Redesigning a minibinder against an esterase

The target is an esterase from Lachnobacterium bovis: MDIIEKNETVISNGKVICGVTVYENEKKSVPMVYLISTEEIGDEIIEKCTELGSNVFNMTVITLKEWNEYLSPWEAENIISEHDNFLGKADIFLDFILKDVMSYTECALTTTPSESVLVGYSMAGLFSLYSMYKTDQFDRVASVSGSLWYPKFFDFVKRNKDFNYPKKVYISLGDGESKARNGYLKSNEYITQEIYTRYASEGIECEYEINEGNHFNHVADRIAKGVTWLLKK

The starting binder is: MSLEEIKDDVFDYLYMTFMFYRPTDDSPEFKELLDEFQKIEDTEDEDDLKKFIKKVKKFKNFKKSDSEMKYLVDVFLKAN

Here is the predicted structure of the unmutated complex.
Amino acid sequence: MDIIEKNETVISNGKVICGVTVYENEKKSVPMVYLISTEEIGDEIIEKCTELGSNVFNMTVITLKEWNEYLSPWEAENIISEHDNFLGKADIFLDFILKDVMSYTECALTTTPSESVLVGYSMAGLFSLYSMYKTDQFDRVASVSGSLWYPKFFDFVKRNKDFNYPKKVYISLGDGESKARNGYLKSNEYITQEIYTRYASEGIECEYEINEGNHFNHVADRIAKGVTWLLKK
Amino acid sequence: MSLEEIKDDVFDYLYMTFMFYRPTDDSPEFKELLDEFQKIEDTEDEDDLKKFIKKVKKFKNFKKSDSEMKYLVDVFLKAN
């Protein structure tokens, strides 16, 4: 996969600040894949997608440090800490992406992308699915090991019958993320399966993949699998 | 609640703590703790788990624990 230019910057709107790295493909009129990440991993994802035989794409890596605050859809108590609650700033972050990041990306490219794709791991996976209820700007979305257990998210999905239908939705979870233990994580697989089933029943082209390992295993490989699948015609 | 159920809840608590803080803590120390935790998850050795809990209680990310989780951890550490 031939990248002709890589442009890195920091973007802020006075509320949100993130790193933005734009990878432009040599081929014209290909999709733009927006990846929300804690680190700038675009080179690794592009390499792994190439190894999987992915269709070609442009990539914008959005590096976000205030992860739990800006990727959570609403405020919730953190079940592991009394002091570090989820702040529910996802609407602010989504607005920032739509108005500032996507505008920068369009100006940094020499061509117009054919589609916009949103991909995230963990809380960013949750955010990617949440975006479907707030905007029609992403043609395809991936939730890779997404935090779909997030308080009240399953109820939100069940309650909201109308959302913006992307062409494709990819959902994955590691087989070690819901191992039979008592506690919070047992519901993760059930909720994830139910959300997948809901989107498939609406006629959306969906994939649900179970990966080997727990939440911390093979993160880049899992992301690349999601991107590769989403970009199949 | 059985002692085995308490042990499982302790594993879930530690796992959730790493899920919550790993994105915002990229220190070598925290990464090494995660690697050690994953090895203990594979073996489920109770003595190793107790030693690990005593070690991690000293780090800021684990000092902020929810009071219910602190109680659960304390019960586990005191069990034979």

All structures and outcomes here come from computation, not from experiment.

What happens if the binder takes Tyr15 to Phe, Met19 to Tyr and Ser67 to Tyr? On the target, Tyr15 hydrogen-bonds to the His215 backbone, Met19 nestles among Trp149, Leu185, His215 and Phe216, and Ser67 bonds to Glu82.

Prediction: The mutant comes out far behind, with no reliable placement on the target. Lost hydrogen bonds or crowding at position 19 could be responsible.

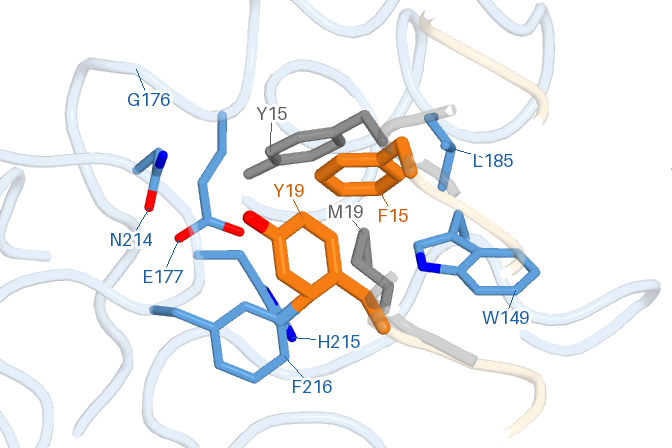
Tyr15 to Phe and Met19 to Tyr, old side chains gray and new orange, with target Trp149, His215 and Phe216 in blue. Throughout, dashed lines are the polar contacts of just the one model drawn; some don't hold up in repeat predictions, and the text doesn't count them.

What about Glu5 to Ile, Phe20 to Tyr and Glu44 to Phe? Glu5 has no steady partner, Phe20 lies against target Asn68, Asn78, Ile80, Asp84 and Phe86, and Glu44 pairs with target Arg181.

Prediction: The predicted effect is strongly negative. Again the placement is uncertain, so contacts cannot explain why.

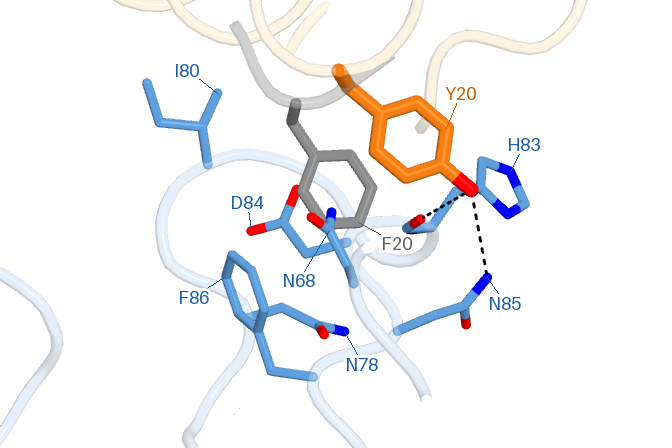
Phe20 to Tyr beside target Asn68, Asp84 and Phe86.

How do Met16 to Phe and Thr17 to Phe fare? Met16 touches target Ile79 and Leu185, and Thr17 touches target Ile80.

Prediction: The modelled interaction gets stronger, making this the best design so far. Phe16 additionally reaches target Ile80, Phe86 and Trp149, while Phe17 stays on Ile80. The pair probably fills this hydrophobic surface more completely.

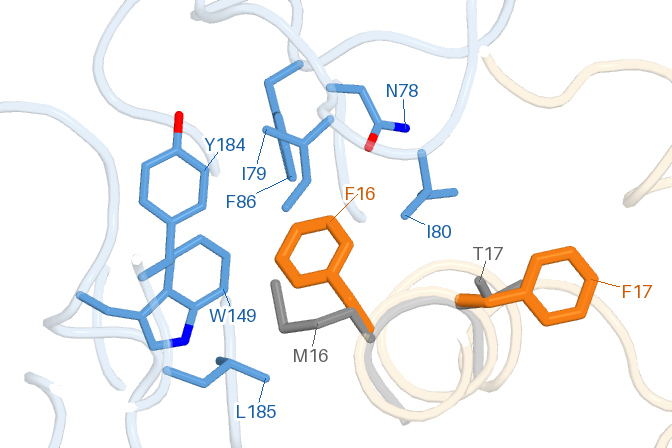
Met16 to Phe and Thr17 to Phe near target Ile80, Phe86 and Trp149.

Building on that, what do Phe18 to Tyr, Phe20 to Tyr and Glu44 to Arg do? The old residues meet target Phe216, the loop around Asp84, and Arg181, respectively.

Prediction: Predicted binding is much weaker. Tyr18 keeps its partner, Tyr20 bonds to the target's Asp84 backbone, and Arg44 loses the salt bridge. Burying a hydroxyl at position 18 may be costly, but no substitution is isolated.

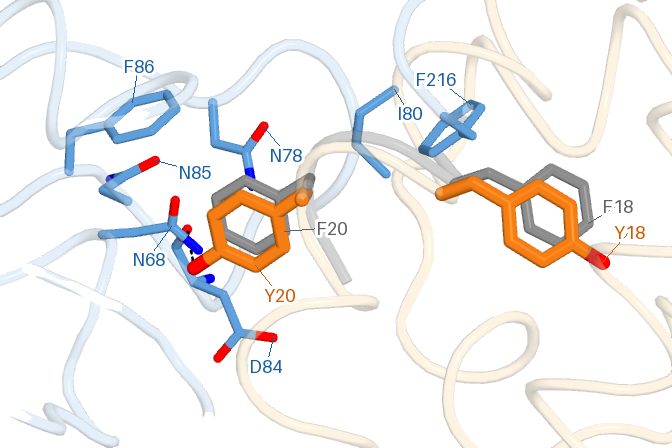
Phe18 to Tyr and Phe20 to Tyr with target Phe216 and Asp84.

What follows from Arg22 to Phe, Pro23 to Leu and Thr24 to Asp? On the target, Arg22 meets Phe216, Pro23 meets Trp67, and Thr24 grazes Lys65 and Trp67.

Prediction: The combination is expected to hurt badly. Phe22 adds target Tyr121, His215 and Val219, Leu23 adds target Thr38, and Asp24 gains hydrogen bonds, yet binder Tyr13, Phe16 and Phe20 each lose a contact. Removing proline may unsettle the binder's loop.

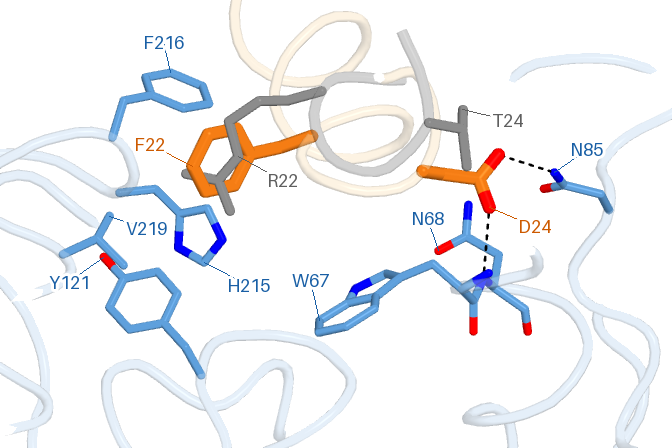
Arg22 to Phe and Thr24 to Asp with target Trp67, Tyr121 and Phe216.

And Phe20 to Ile, Arg22 to Gln and Phe62 to Ser? Phe20 rests along the target's Asp84 loop, Arg22 against target Phe216, and Phe62 has no lasting contact.

Prediction: The modelled interaction gets weaker. Gln22 keeps its partner and Ser62 has none, while Ile20 stops packing against target Asn68, Asn78 and Ile80. A branched side chain seems to cover this loop less well than a ring.

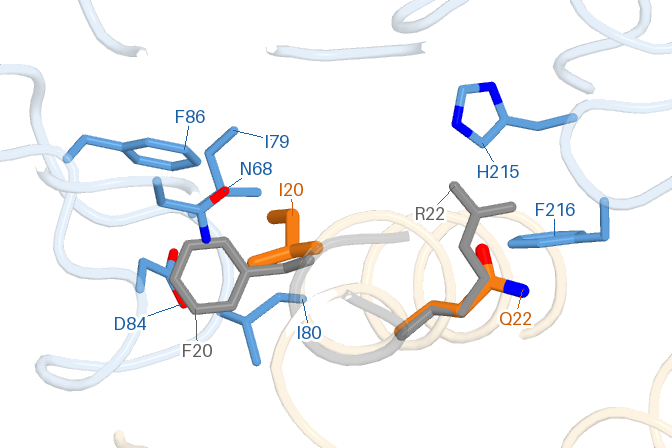
Phe20 to Ile and Arg22 to Gln with target Asn68, Phe86 and Phe216.

How does the binder respond to Phe11 to Leu and Phe20 to Leu? These rings lie against the target's Arg181 and Asp84 loop, respectively.

Prediction: The predicted effect is negative. Leu11 only brushes Arg181, and Leu20 loses packing with target Asn68, Asn78 and Asp84. Leucine probably offers too little surface.

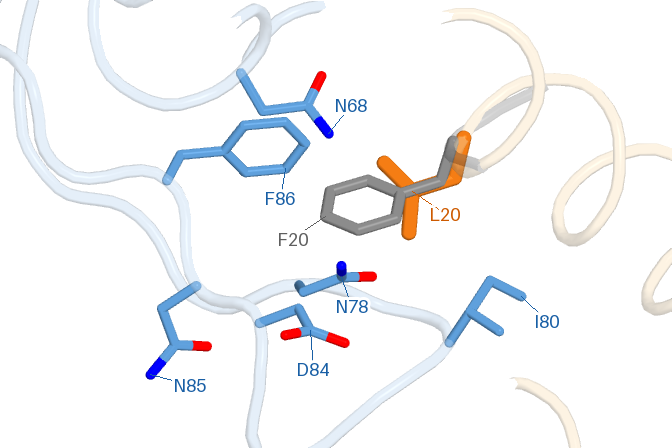
Phe20 to Leu near target Asn78, Ile80 and Phe86.

What of Phe11 to Tyr, Gln38 to Phe and Glu44 to Gly? Phe11 and Glu44 engage target Arg181, while Gln38 hydrogen-bonds to target Asn214 and Asn217.

Prediction: This mutant falls behind. Tyr11 keeps its contact and Gly44 has none. Phe38 lies against target Asn214 and Phe216 but cannot make glutamine's hydrogen bonds, a plausible cost.

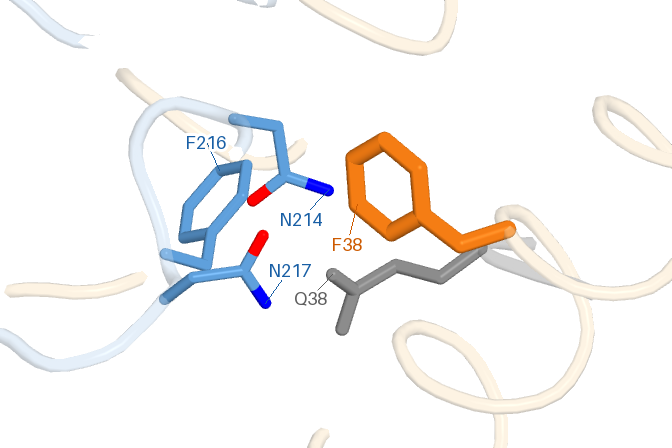
Gln38 to Phe beside target Asn214, Phe216 and Asn217.

Where do Phe20 to Tyr, Arg22 to Ser and Ser65 to Thr lead? On the target, Phe20 covers the Asp84 loop, Arg22 touches Phe216, and Ser65 skims Ile80 through Glu82.

Prediction: Predicted binding is about the same, so the mutant is not kept. Tyr20 bonds to the target's Asp84 backbone, while Ser22 and Thr65 make only glancing contacts. Gains and losses may cancel.

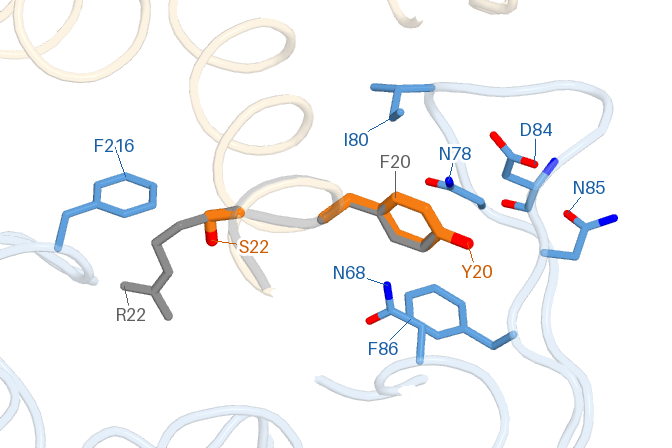
Phe20 to Tyr and Arg22 to Ser with target Asp84 and Phe216.

What would you expect from Asp12 to Ser and Tyr15 to Thr? Asp12 bonds to the target's backbone at Arg181 and Asn182. Tyr15 engages target Leu185, His215 and Phe216.

Prediction: The pair is expected to hurt. Ser12 touches only target Ala180, and Thr15 only target Leu185. Losing aspartate's backbone bonds may loosen this end of the binder's helix.

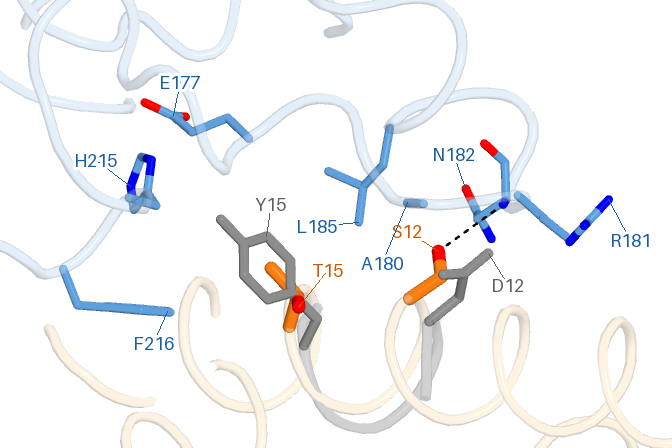
Asp12 to Ser and Tyr15 to Thr with target Arg181, Asn182 and Leu185.

How about Phe20 to Tyr, Asp66 to Lys and Glu68 to Ala? Phe20 sits on the target's Asp84 loop. Asp66 shares a backbone bond with target Ile80 and lies near the like-charged target Glu82. Glu68 has no steady partner.

Prediction: Predicted binding is stronger, and all three substitutions carry forward. Tyr20 bonds to the target's Asp84 backbone, and Ala68 stays clear. Lys66 forms a salt bridge with target Glu77, bonds to the Asn78 backbone and stretches along Ile79 through Glu82. Since earlier Tyr20 mutants bring no gain, matching this acidic loop's charge is the likelier reason.

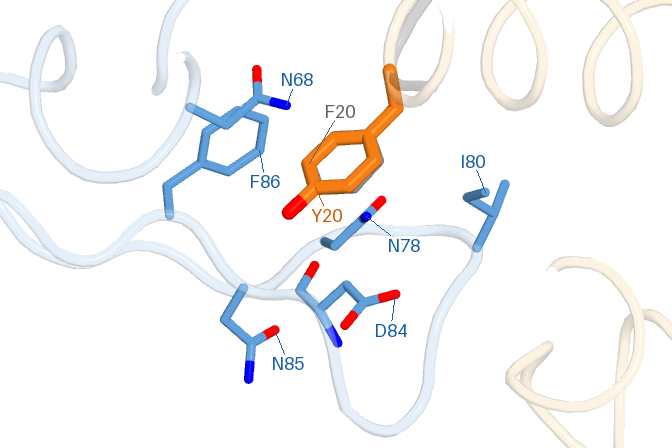
Phe20 to Tyr among target Asn68, Asp84 and Phe86.

What comes of Arg22 to Trp and Glu44 to Arg? Arg22 leans on target Phe216, and Glu44 pairs with target Arg181.

Prediction: The mutant comes out ahead and becomes the best design so far. Trp22 spreads over target Tyr121, His215, Phe216 and Val219. That packing may outweigh the repulsion between Arg44 and target Arg181.

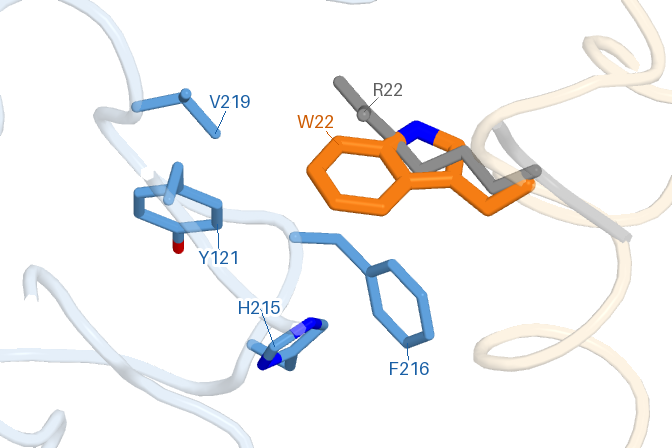
Arg22 to Trp with target Tyr121, His215, Phe216 and Val219.

What if we take Phe16 to Val and Gln38 to Ser? Phe16 spans the target's hydrophobic patch, including Phe86 and Trp149, and Gln38 bonds to target Asn214 and Asn217.

Prediction: The modelled interaction weakens. Val16 misses both Phe86 and Trp149, and Ser38 makes neither bond. Both side chains are probably too short.

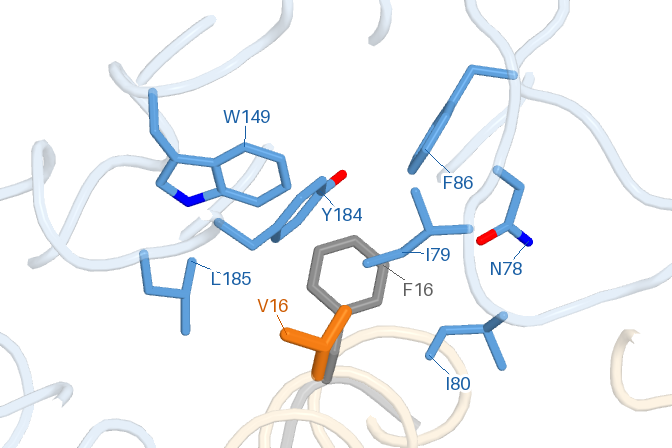
Phe16 to Val near target Ile79, Phe86 and Trp149.

How do Phe16 to Gln, Tyr20 to Trp and Lys64 to Met fare? Phe16 occupies that same patch, Tyr20 bonds to the target's backbone at Asp84 and Asn85, and Lys64 forms a salt bridge with target Asp84.

Prediction: Predicted binding is far weaker. Gln16 loses the target's aromatic residues, Trp20 lacks the hydroxyl's bonds, and Met64 hardly reaches the target. The losses probably compound.

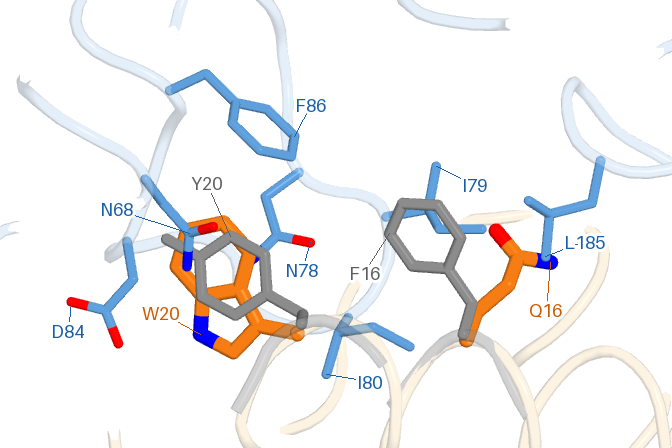
Phe16 to Gln and Tyr20 to Trp with target Ile80, Asp84 and Phe86.

What happens with Asp8 to Glu, Tyr15 to Thr and Trp22 to Ser? On the target, Asp8 pairs with Arg181, Tyr15 contacts Leu185 and Asn214 through Phe216, and Trp22 covers the surface around Phe216.

Prediction: The predicted effect is positive, and the substitutions are kept. Glu8 touches target Arg181 without a salt bridge, Thr15 retains only target Leu185, and Ser22 grazes target Phe216. These reduced contacts do not explain the gain. Binder Glu5 and Asp9 now engage Arg181 more closely, so the helix may have settled differently.

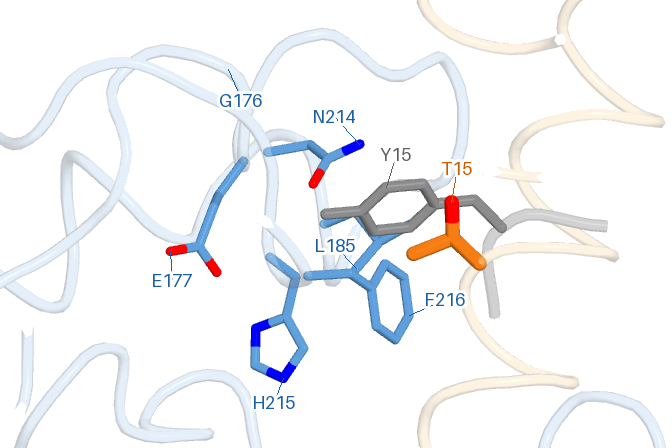
Tyr15 to Thr beside target Leu185, His215 and Phe216.

This mutant is the best overall, far ahead of the start in the prediction: MSLEEIKEDVFDYLTFFFMYYSPTDDSPEFKELLDEFQKIEDTRDEDDLKKFIKKVKKFKNFKKSKSAMKYLVDVFLKAN

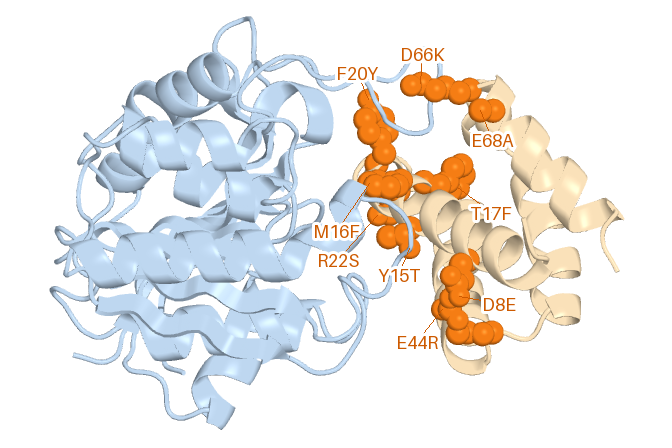
The final complex, with the target pale blue, the binder pale orange and substituted side chains as orange spheres.

So what does this target want? The predictions favor a hydrophobic face on the binder's first helix: Phe16 and Phe17 against target Ile80, with Phe16 and Met19 reaching target Trp149, and Phe18 on target Phe216. Position 20 suits Phe or Tyr. Around this core, they favor acidic residues facing target Arg181, Asp12 bonding to the backbone there, Gln38 bonding to target Asn214, and Lys64 and Lys66 pairing with target Asp84 and Glu77.

Positions 15 and 22 can be small, and position 44 needs no salt bridge. The predictions discourage small or polar residues at 16, Ile, Leu or Trp at 20, and replacing Asp12, Pro23 or Gln38, though each lesson rests on substitutions made in combination.